Designing a minibinder against a Sulfuricurvum DUF5625 protein

The target is a DUF5625 family protein from an unclassified Sulfuricurvum, and the sequence used may be a single domain of it. Its binding site consists of strands bearing both hydrophobic and charged side chains, flanked by loops.

Target sequence: MLKIGVIIMALMSCLHAGWFGDLFDDTPKPPIEVPIDMSKAGIVADFVIRSDDSEKYRDFWLVFVRYPSGKYREEIKDSTPWLDEFIGGGTRNIDGSEIKGTITPVKLTIYRLEKDKEPTLFYEATIEAGGRDARGFYLLDGRKMAHDMRWVKEMRLPKGKYRIRLENLKAFPELKEIEMYFAIHGMRKI

Starting binder, 63 residues: MPDYYILGLGQIENVEDIDADPEFREKFNFLMDKLEKTKDKEEQKKIEDEIEDLIMDFLESQE

A model of the two together, with the target as the first chain:
Amino acid sequence: MLKIGVIIMALMSCLHAGWFGDLFDDTPKPPIEVPIDMSKAGIVADFVIRSDDSEKYRDFWLVFVRYPSGKYREEIKDSTPWLDEFIGGGTRNIDGSEIKGTITPVKLTIYRLEKDKEPTLFYEATIEAGGRDARGFYLLDGRKMAHDMRWVKEMRLPKGKYRIRLENLKAFPELKEIEMYFAIHGMRKI
Amino acid sequence: MPDYYILGLGQIENVEDIDADPEFREKFNFLMDKLEKTKDKEEQKKIEDEIEDLIMDFLESQE
Repeated sequence: MLKIGVIIMALMSCLHAGWFGDLFDDTPKPPIEVPIDMSKAGIVADFVIRSDDSEKYRDFWLVFVRYPSGKYREEIKDSTPWLDEFIGGGTRNIDGSEIKGTITPVKLTIYRLEKDKEPTLFYEATIEAGGRDARGFYLLDGRKMAHDMRWVKEMRLPKGKYRIRLENLKAFPELKEIEMYFAIHGMRKI
Repeated sequence: MPDYYILGLGQIENVEDIDADPEFREKFNFLMDKLEKTKDKEEQKKIEDEIEDLIMDFLESQE
């Protein structure tokens, strides 16, 4: 009997109709976190995302992984005692001004991607990222994680696909041993 | 003043539980107010450590 085969072929035809193609688009959406290596200058992240909400503001971050709270904090300070000074922030000068730490200059380039068209420049800027603008927290695979975060940019991305490129403009060999990410987060402010 | 966030990468399903826990909010608000009023850098670091511990203990209790 070919009746079951006909049903399967009809479903495959629906899959070929294009609207199923949109349903099977597995281009990642925020939240997105990609590992980066800031120890050398050059392109450190280059990836494609999909935006599905034109009105939502997206924040772009440099993320320094700081390991767990409390009882191991002094062990972390001993292994990377320089890192708090590098990142800056958190503490303030007596006059209330922020401590910026070591500036990590980056270039953020975003291209809008459309089918059968050349990519178009959507955004490009150099950002002198510095300080600690936020501290983030989560549990990952049984690890209690704290992150120090430097803000890069906030923007809306109209619905569509984008190529996101981050370039490190200055080498920081000391960061080779530090776990870092470039992130586009959905975040909950405490 | 630093901002503190729950990161979405771990997909903490009950993020709104942190807002709804009055004991957590009272402790967090107390520590944030203390941090804002403290001028000594070493004391600021200790208060930040306390805030960090509070947040991590809360997240751990959520499993």

The binder's strand pairs with the target backbone around Arg135 to Phe137 and Gly186 to Ile190, while its third helix lies across target Phe137 and reaches Lys144. All structures here are computed, and each effect reflects a prediction model's rating of the interface rather than a measurement. Each candidate is compared with the parent sequence, the best design so far, and edits carry forward only when the candidate ranks higher.

What happens when Y5K and E36D are made together?

Prediction: The candidate ranks lower. Binder Tyr5 lies in the strand against target Ala134, Met187, Arg188 and Lys189, whereas Glu36 in the second helix only grazes target Arg92. The edited binder cannot be placed reliably. Losing the aromatic ring is a plausible cause, but the edits are not tested separately.

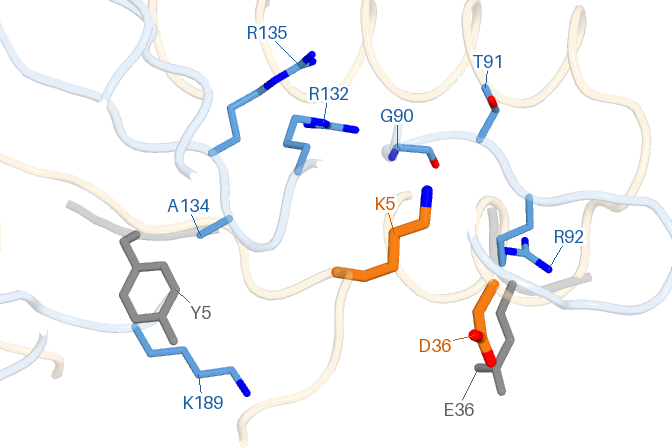
Y5K and E36D are overlaid on the parent pose near target Arg92, Ala134 and Lys189, with old side chains gray, new ones orange and target residues blue. The close-ups each come from a single predicted structure, whose polar contacts are dashed; the description keeps to bonds found in a majority of the models.

How does the binder respond to I6E with Q44L?

Prediction: Predicted affinity is about the same. Binder Ile6 touches target Ile190 and pairs with the backbone of Arg188. In a shifted pose, Glu6 pairs with target Arg135 and Phe137 instead and meets Met149. In the third helix, Leu44 exchanges glutamine's contacts with target Thr91 and Arg92 for Ile94. The new arrangement may compensate for the old.

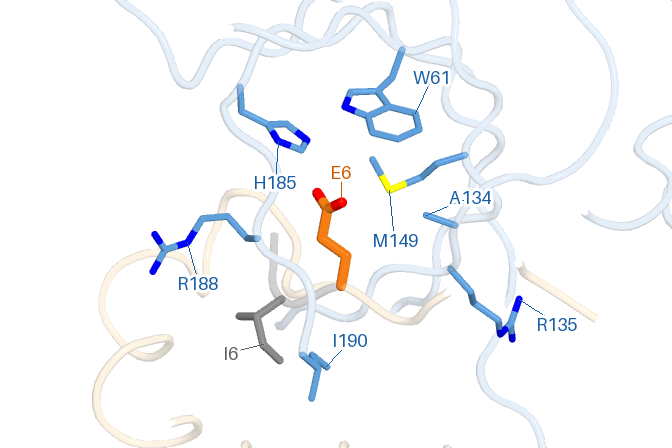
I6E is shown with target Arg135, Met149, Arg188 and Ile190.

What does I6P do at the same strand position?

Prediction: It brings a large predicted loss, and no dependable pose emerges. Proline lacks an amide hydrogen and restricts backbone geometry, so it probably disrupts the strand pairing that both isoleucine and glutamate can support.

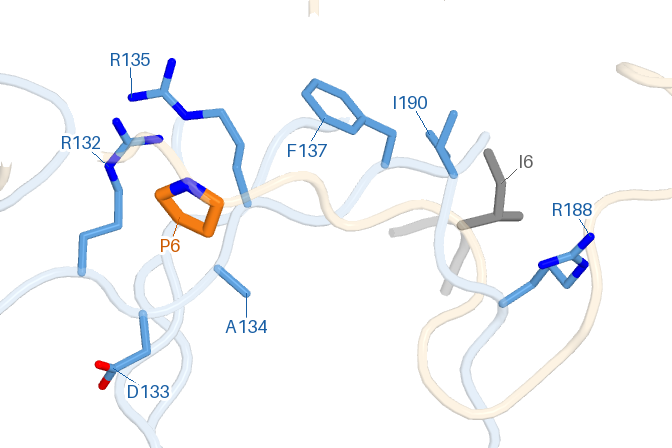
I6P is overlaid on the parent pose beside target Arg135, Phe137, Arg188 and Ile190.

How do D49N and I55L fare in the third helix?

Prediction: The ranking is essentially unchanged. Binder Asn49 replaces a salt bridge to target Arg73 with hydrogen bonding, and Leu55 keeps isoleucine's contacts with target Phe137 and Ile190. The pose moves and some strand contacts disappear, but these conservative replacements appear to do similar jobs.

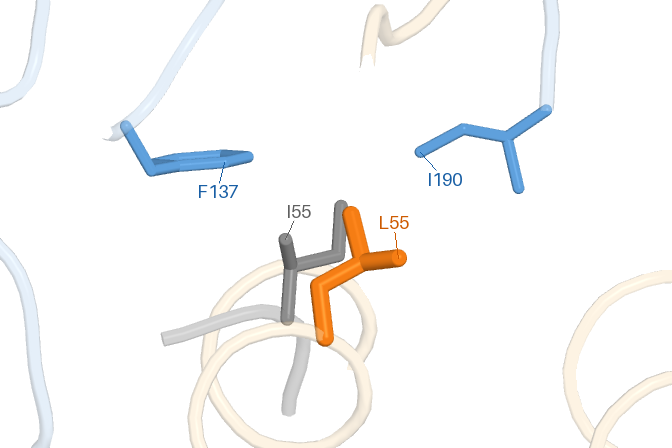
I55L appears with target Phe137 and Ile190.

What follows from combining Y5H and L59W?

Prediction: The pair is predicted to impair binding severely. It removes binder Tyr5 from the strand and Leu59, which rests on target Phe137, from the third helix. Histidine is smaller and more polar than tyrosine, and tryptophan is much bulkier than leucine. Either could be responsible, and the resulting pose is too uncertain to interpret.

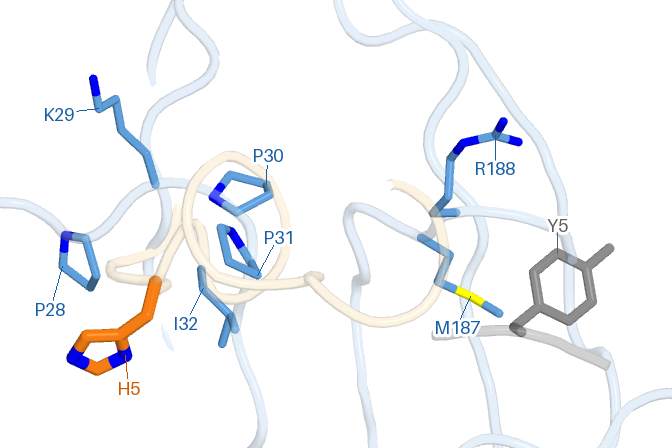
Y5H is overlaid on the parent pose with target Pro31, Met187 and Arg188.

What is the effect of M56F with E60L?

Prediction: Predicted affinity is much higher, and this candidate becomes the parent sequence. In the third helix, binder Phe56 keeps methionine's contacts with target Phe137, Lys144 and Met145 while exchanging Ser69 for Pro68 and Tyr72. Binder Leu60 gives up glutamate's salt bridge to target Lys144 but still touches that residue, and adds Tyr72 and Leu139. This largely nonpolar patch seems to reward fuller hydrophobic coverage, although neither edit can be credited alone.

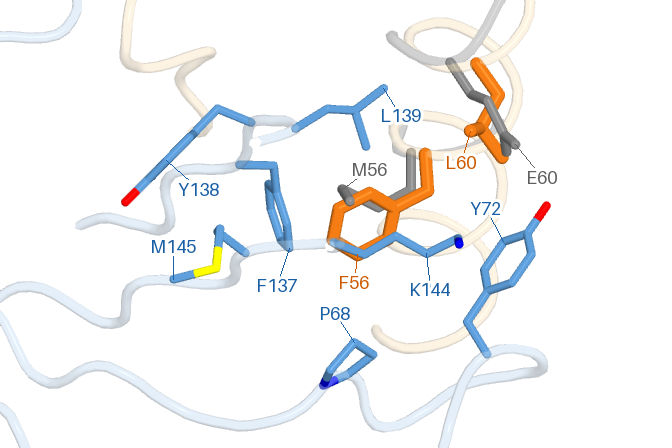
M56F and E60L are shown among target Pro68, Tyr72, Phe137, Leu139 and Lys144.

Where does a candidate with P2F and L59M rank?

Prediction: It ranks lower. At the start of the strand, binder Pro2 contacts target Gly90, Ala134 and Arg135, whereas Phe2 meets Arg92. Binder Met59 retains leucine's contacts with target Phe137, Tyr138 and Leu139. The pose shifts and binder Asp3 loses its backbone pairing with target Asp133 and Arg135, though the contacts do not establish which edit is responsible.

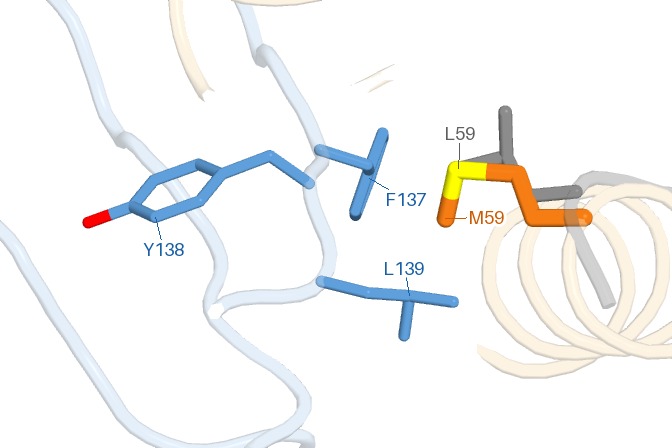
L59M appears beside target Phe137, Tyr138 and Leu139.

What does P2H do alone?

Prediction: There is no clear predicted change. Binder His2 loses proline's contacts and only brushes target Arg92. Binder Asp3 again loses its backbone pairing, but forms a salt bridge to target Arg132, while binder Tyr4 pairs with target Asp133. This end of the strand seems able to rearrange, so proline is not essential here.

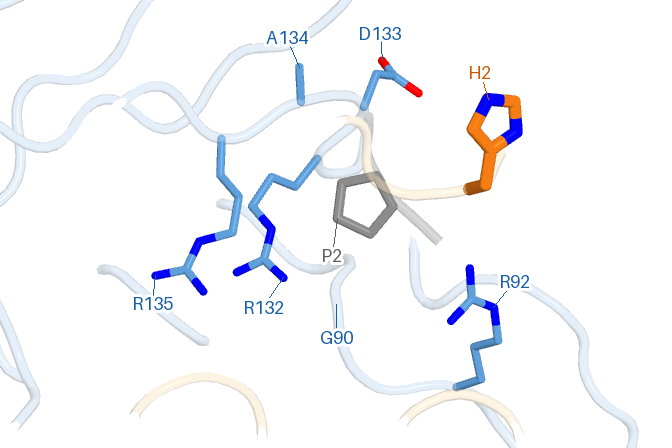
P2H is shown with target Gly90, Arg92, Ala134 and Arg135.

How does L59P affect the design?

Prediction: Predicted affinity is lower. Binder Leu59 covers target Phe137, Tyr138 and Leu139, whereas Pro59 makes no lasting contact. Neighbouring Leu60 also loses target Tyr72 and Lys144. Proline probably both removes useful hydrophobic surface and distorts the end of the helix.

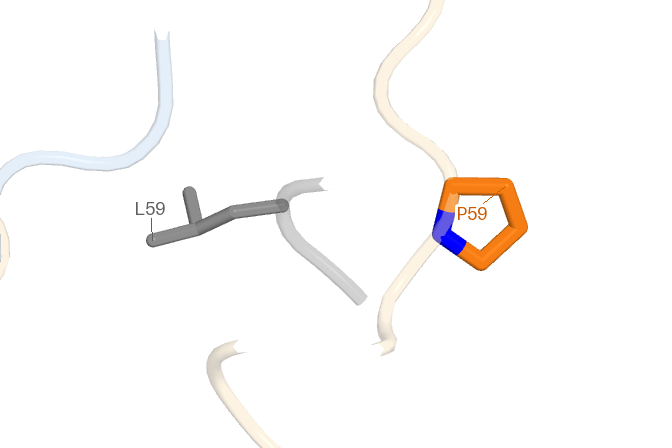
L59P is shown with the parent binder overlaid on the new pose and no target residue near enough to draw.

What comes of D19S together with R25Y?

Prediction: The candidate ranks about level with the parent sequence. Binder Asp19 in the first helix has only a marginal contact with target Arg188, and Ser19 has no persistent partner. In the second helix, Tyr25 stays against target Ile190 but loses arginine's hydrogen bond to its backbone. Neither polar contact appears critical.

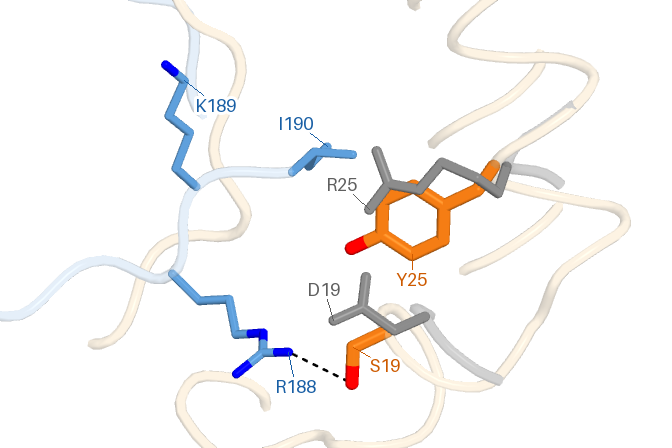
R25Y and D19S appear near target Arg188, Lys189 and Ile190.

What does the loop edit V15Q do?

Prediction: Predicted affinity holds roughly steady. Binder Val15 leans on target Arg188, while Gln15 just reaches Lys189. The valine contact probably contributes little.

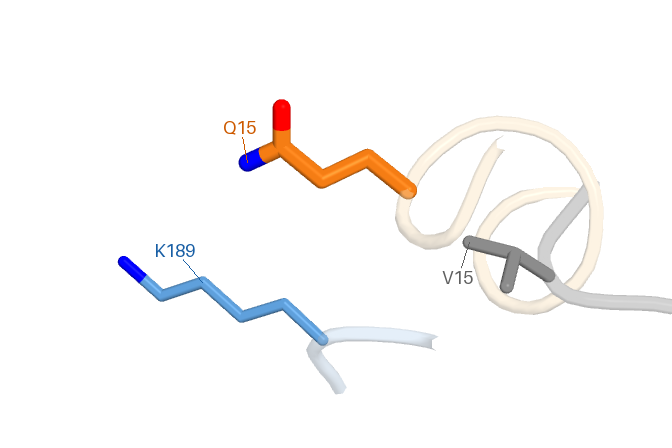
V15Q is shown near target Lys189, with the parent binder overlaid on the new pose.

How does the strand accommodate L7V?

Prediction: The ranking hardly moves. Binder Val7 keeps target Gly136 and Met187 but loses leucine's contacts with Tyr138 and His147 and its backbone bond to Phe137. Binder Met1 gains a contact with target Arg92. The contacts do not readily explain why these losses cost so little.

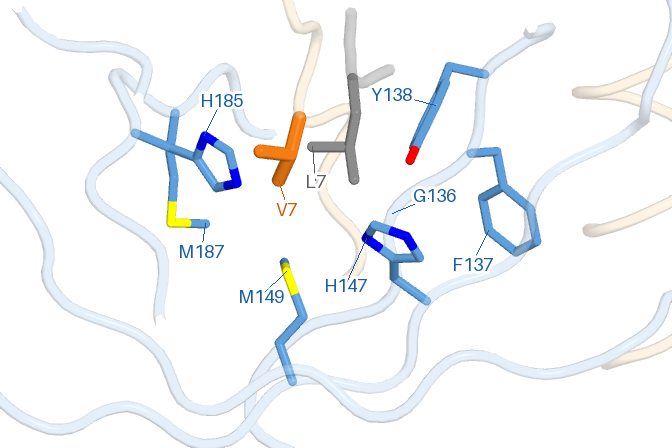
L7V appears with target Gly136, Tyr138, His147 and Met187.

What happens with G8Y at the end of the strand?

Prediction: The edit is predicted to improve binding and joins the parent sequence. Binder Gly8 has no stable target contact, whereas Tyr8 rests against target Gly186. Elsewhere, binder Phe56 gains target Leu139 and binder Asp57 gains target Tyr72, while polar links to target Asn93 and Arg66 disappear. The ring may cover surface left open by the target glycine, and tyrosine also suits a strand better than glycine does.

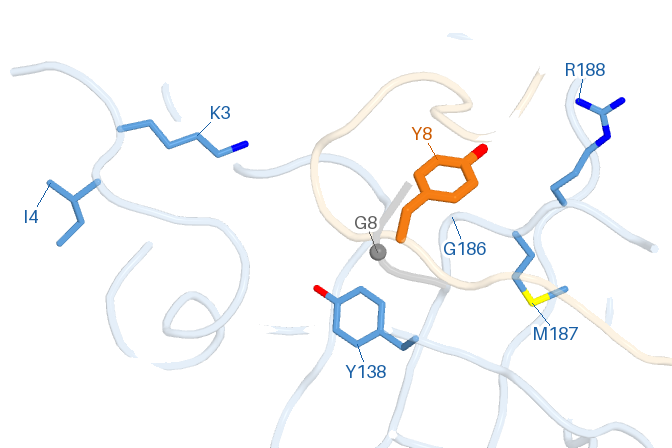
G8Y is shown with target Tyr138, Gly186, Met187 and Arg188.

What is the consequence of Y4V?

Prediction: The candidate ranks far lower. In the strand, binder Tyr4 contacts target Arg135, Phe137 and Ile190 and forms a backbone bond with Ile190. Val4 only skims target Asp133, and the pose shifts. Since valine is a good strand former, the likely problem is losing a ring large enough to span these target residues.

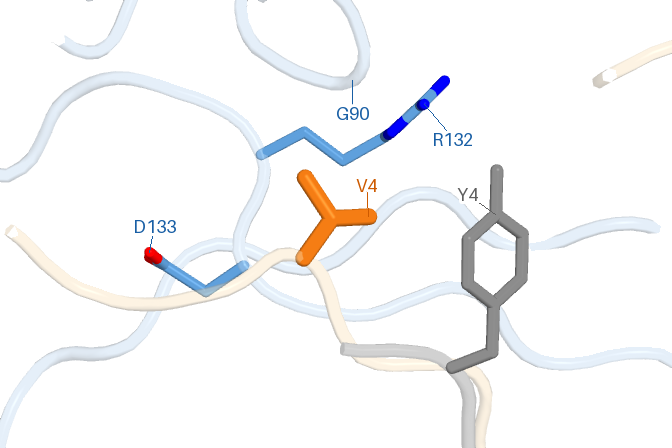
Y4V is shown near target Gly90, Arg132 and Asp133, with the parent binder overlaid on the new pose.

How do D3E and I55S fare together?

Prediction: They give a predicted loss. Binder Glu3 preserves the backbone pairing, but its salt bridge moves from target Lys189 to Arg188. Binder Ser55 still touches target Phe137 but no longer reaches Ile190. A small polar residue may suit this hydrophobic spot less well than isoleucine or leucine, though D3E could also contribute.

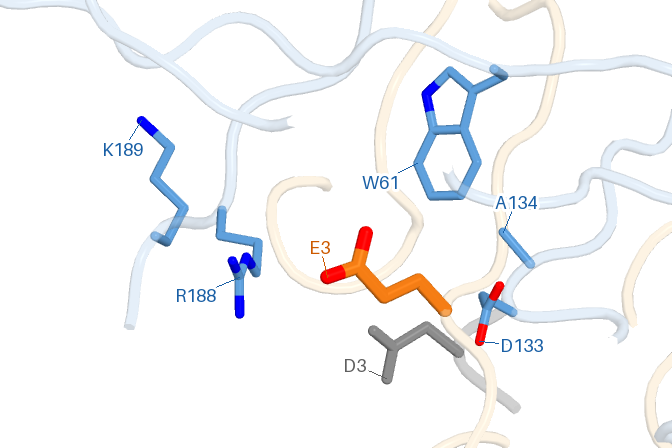
D3E appears with target Asp133, Arg188 and Lys189.

What does E52W do in the third helix?

Prediction: Predicted affinity is much lower. Binder Glu52 forms a salt bridge with target Arg135 and hydrogen bonds to the backbone of Ser69 and Gly70. Trp52 keeps target Pro68 and Phe137 and lies against Tyr67, Arg135 and Ala146, but makes none of those polar bonds. Binder Asp57 and Leu60 also lose target Tyr72. The added bulk apparently cannot replace the carboxylate and may unsettle the helix's fit.

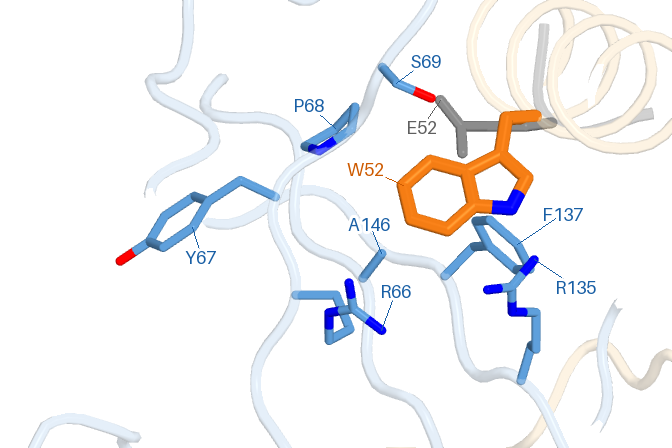
E52W is shown among target Tyr67, Pro68, Ser69, Arg135 and Phe137.

What is the effect of M1I at the binder's amino terminus?

Prediction: It is predicted to impair binding. Binder Met1 makes only glancing contact with target Arg92, and Ile1 has no consistent partner. So small a change in contacts leaves the result unexplained.

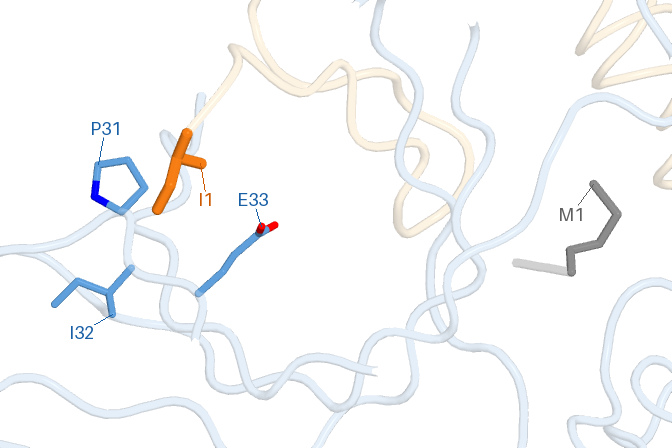
M1I is shown near target Pro31, Ile32 and Glu33, with the parent binder overlaid on the new pose.

The best design overall carries G8Y, M56F and E60L. It ranks far higher than the starting binder, and its interface is predicted with confidence.

Final sequence: MPDYYILYLGQIENVEDIDADPEFREKFNFLMDKLEKTKDKEEQKKIEDEIEDLIFDFLLSQE

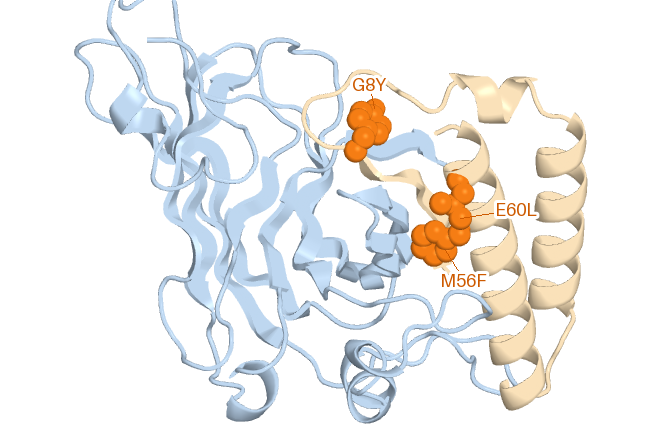
The final complex shows the target in pale blue and the binder in pale orange, with the side chains from G8Y, M56F and E60L as orange spheres.

Against this target, the predictions favor a binder that combines a paired strand with a helix covering target Phe137. In the strand, they favor tyrosine at binder position 4, spanning target Arg135, Phe137 and Ile190, and at position 8, against target Gly186. Binder position 6 appears to need a backbone capable of pairing more than a particular side chain. Tyr5 is probably worth keeping, although it is changed only alongside other edits.

In the binder's third helix, the predictions favor Phe56 and Leu60 together over the patch around target Tyr72, Leu139 and Lys144, with aliphatic side chains at binder positions 55 and 59. Binder position 52 is best left as glutamate, facing target Arg135 and the backbone of Ser69 and Gly70. The binder shows some latitude at positions 2, 7, 15, 19 and 25. The predictions argue against proline at 6 or 59, valine at 4, tryptophan at 52 and, for no evident structural reason, isoleucine at 1.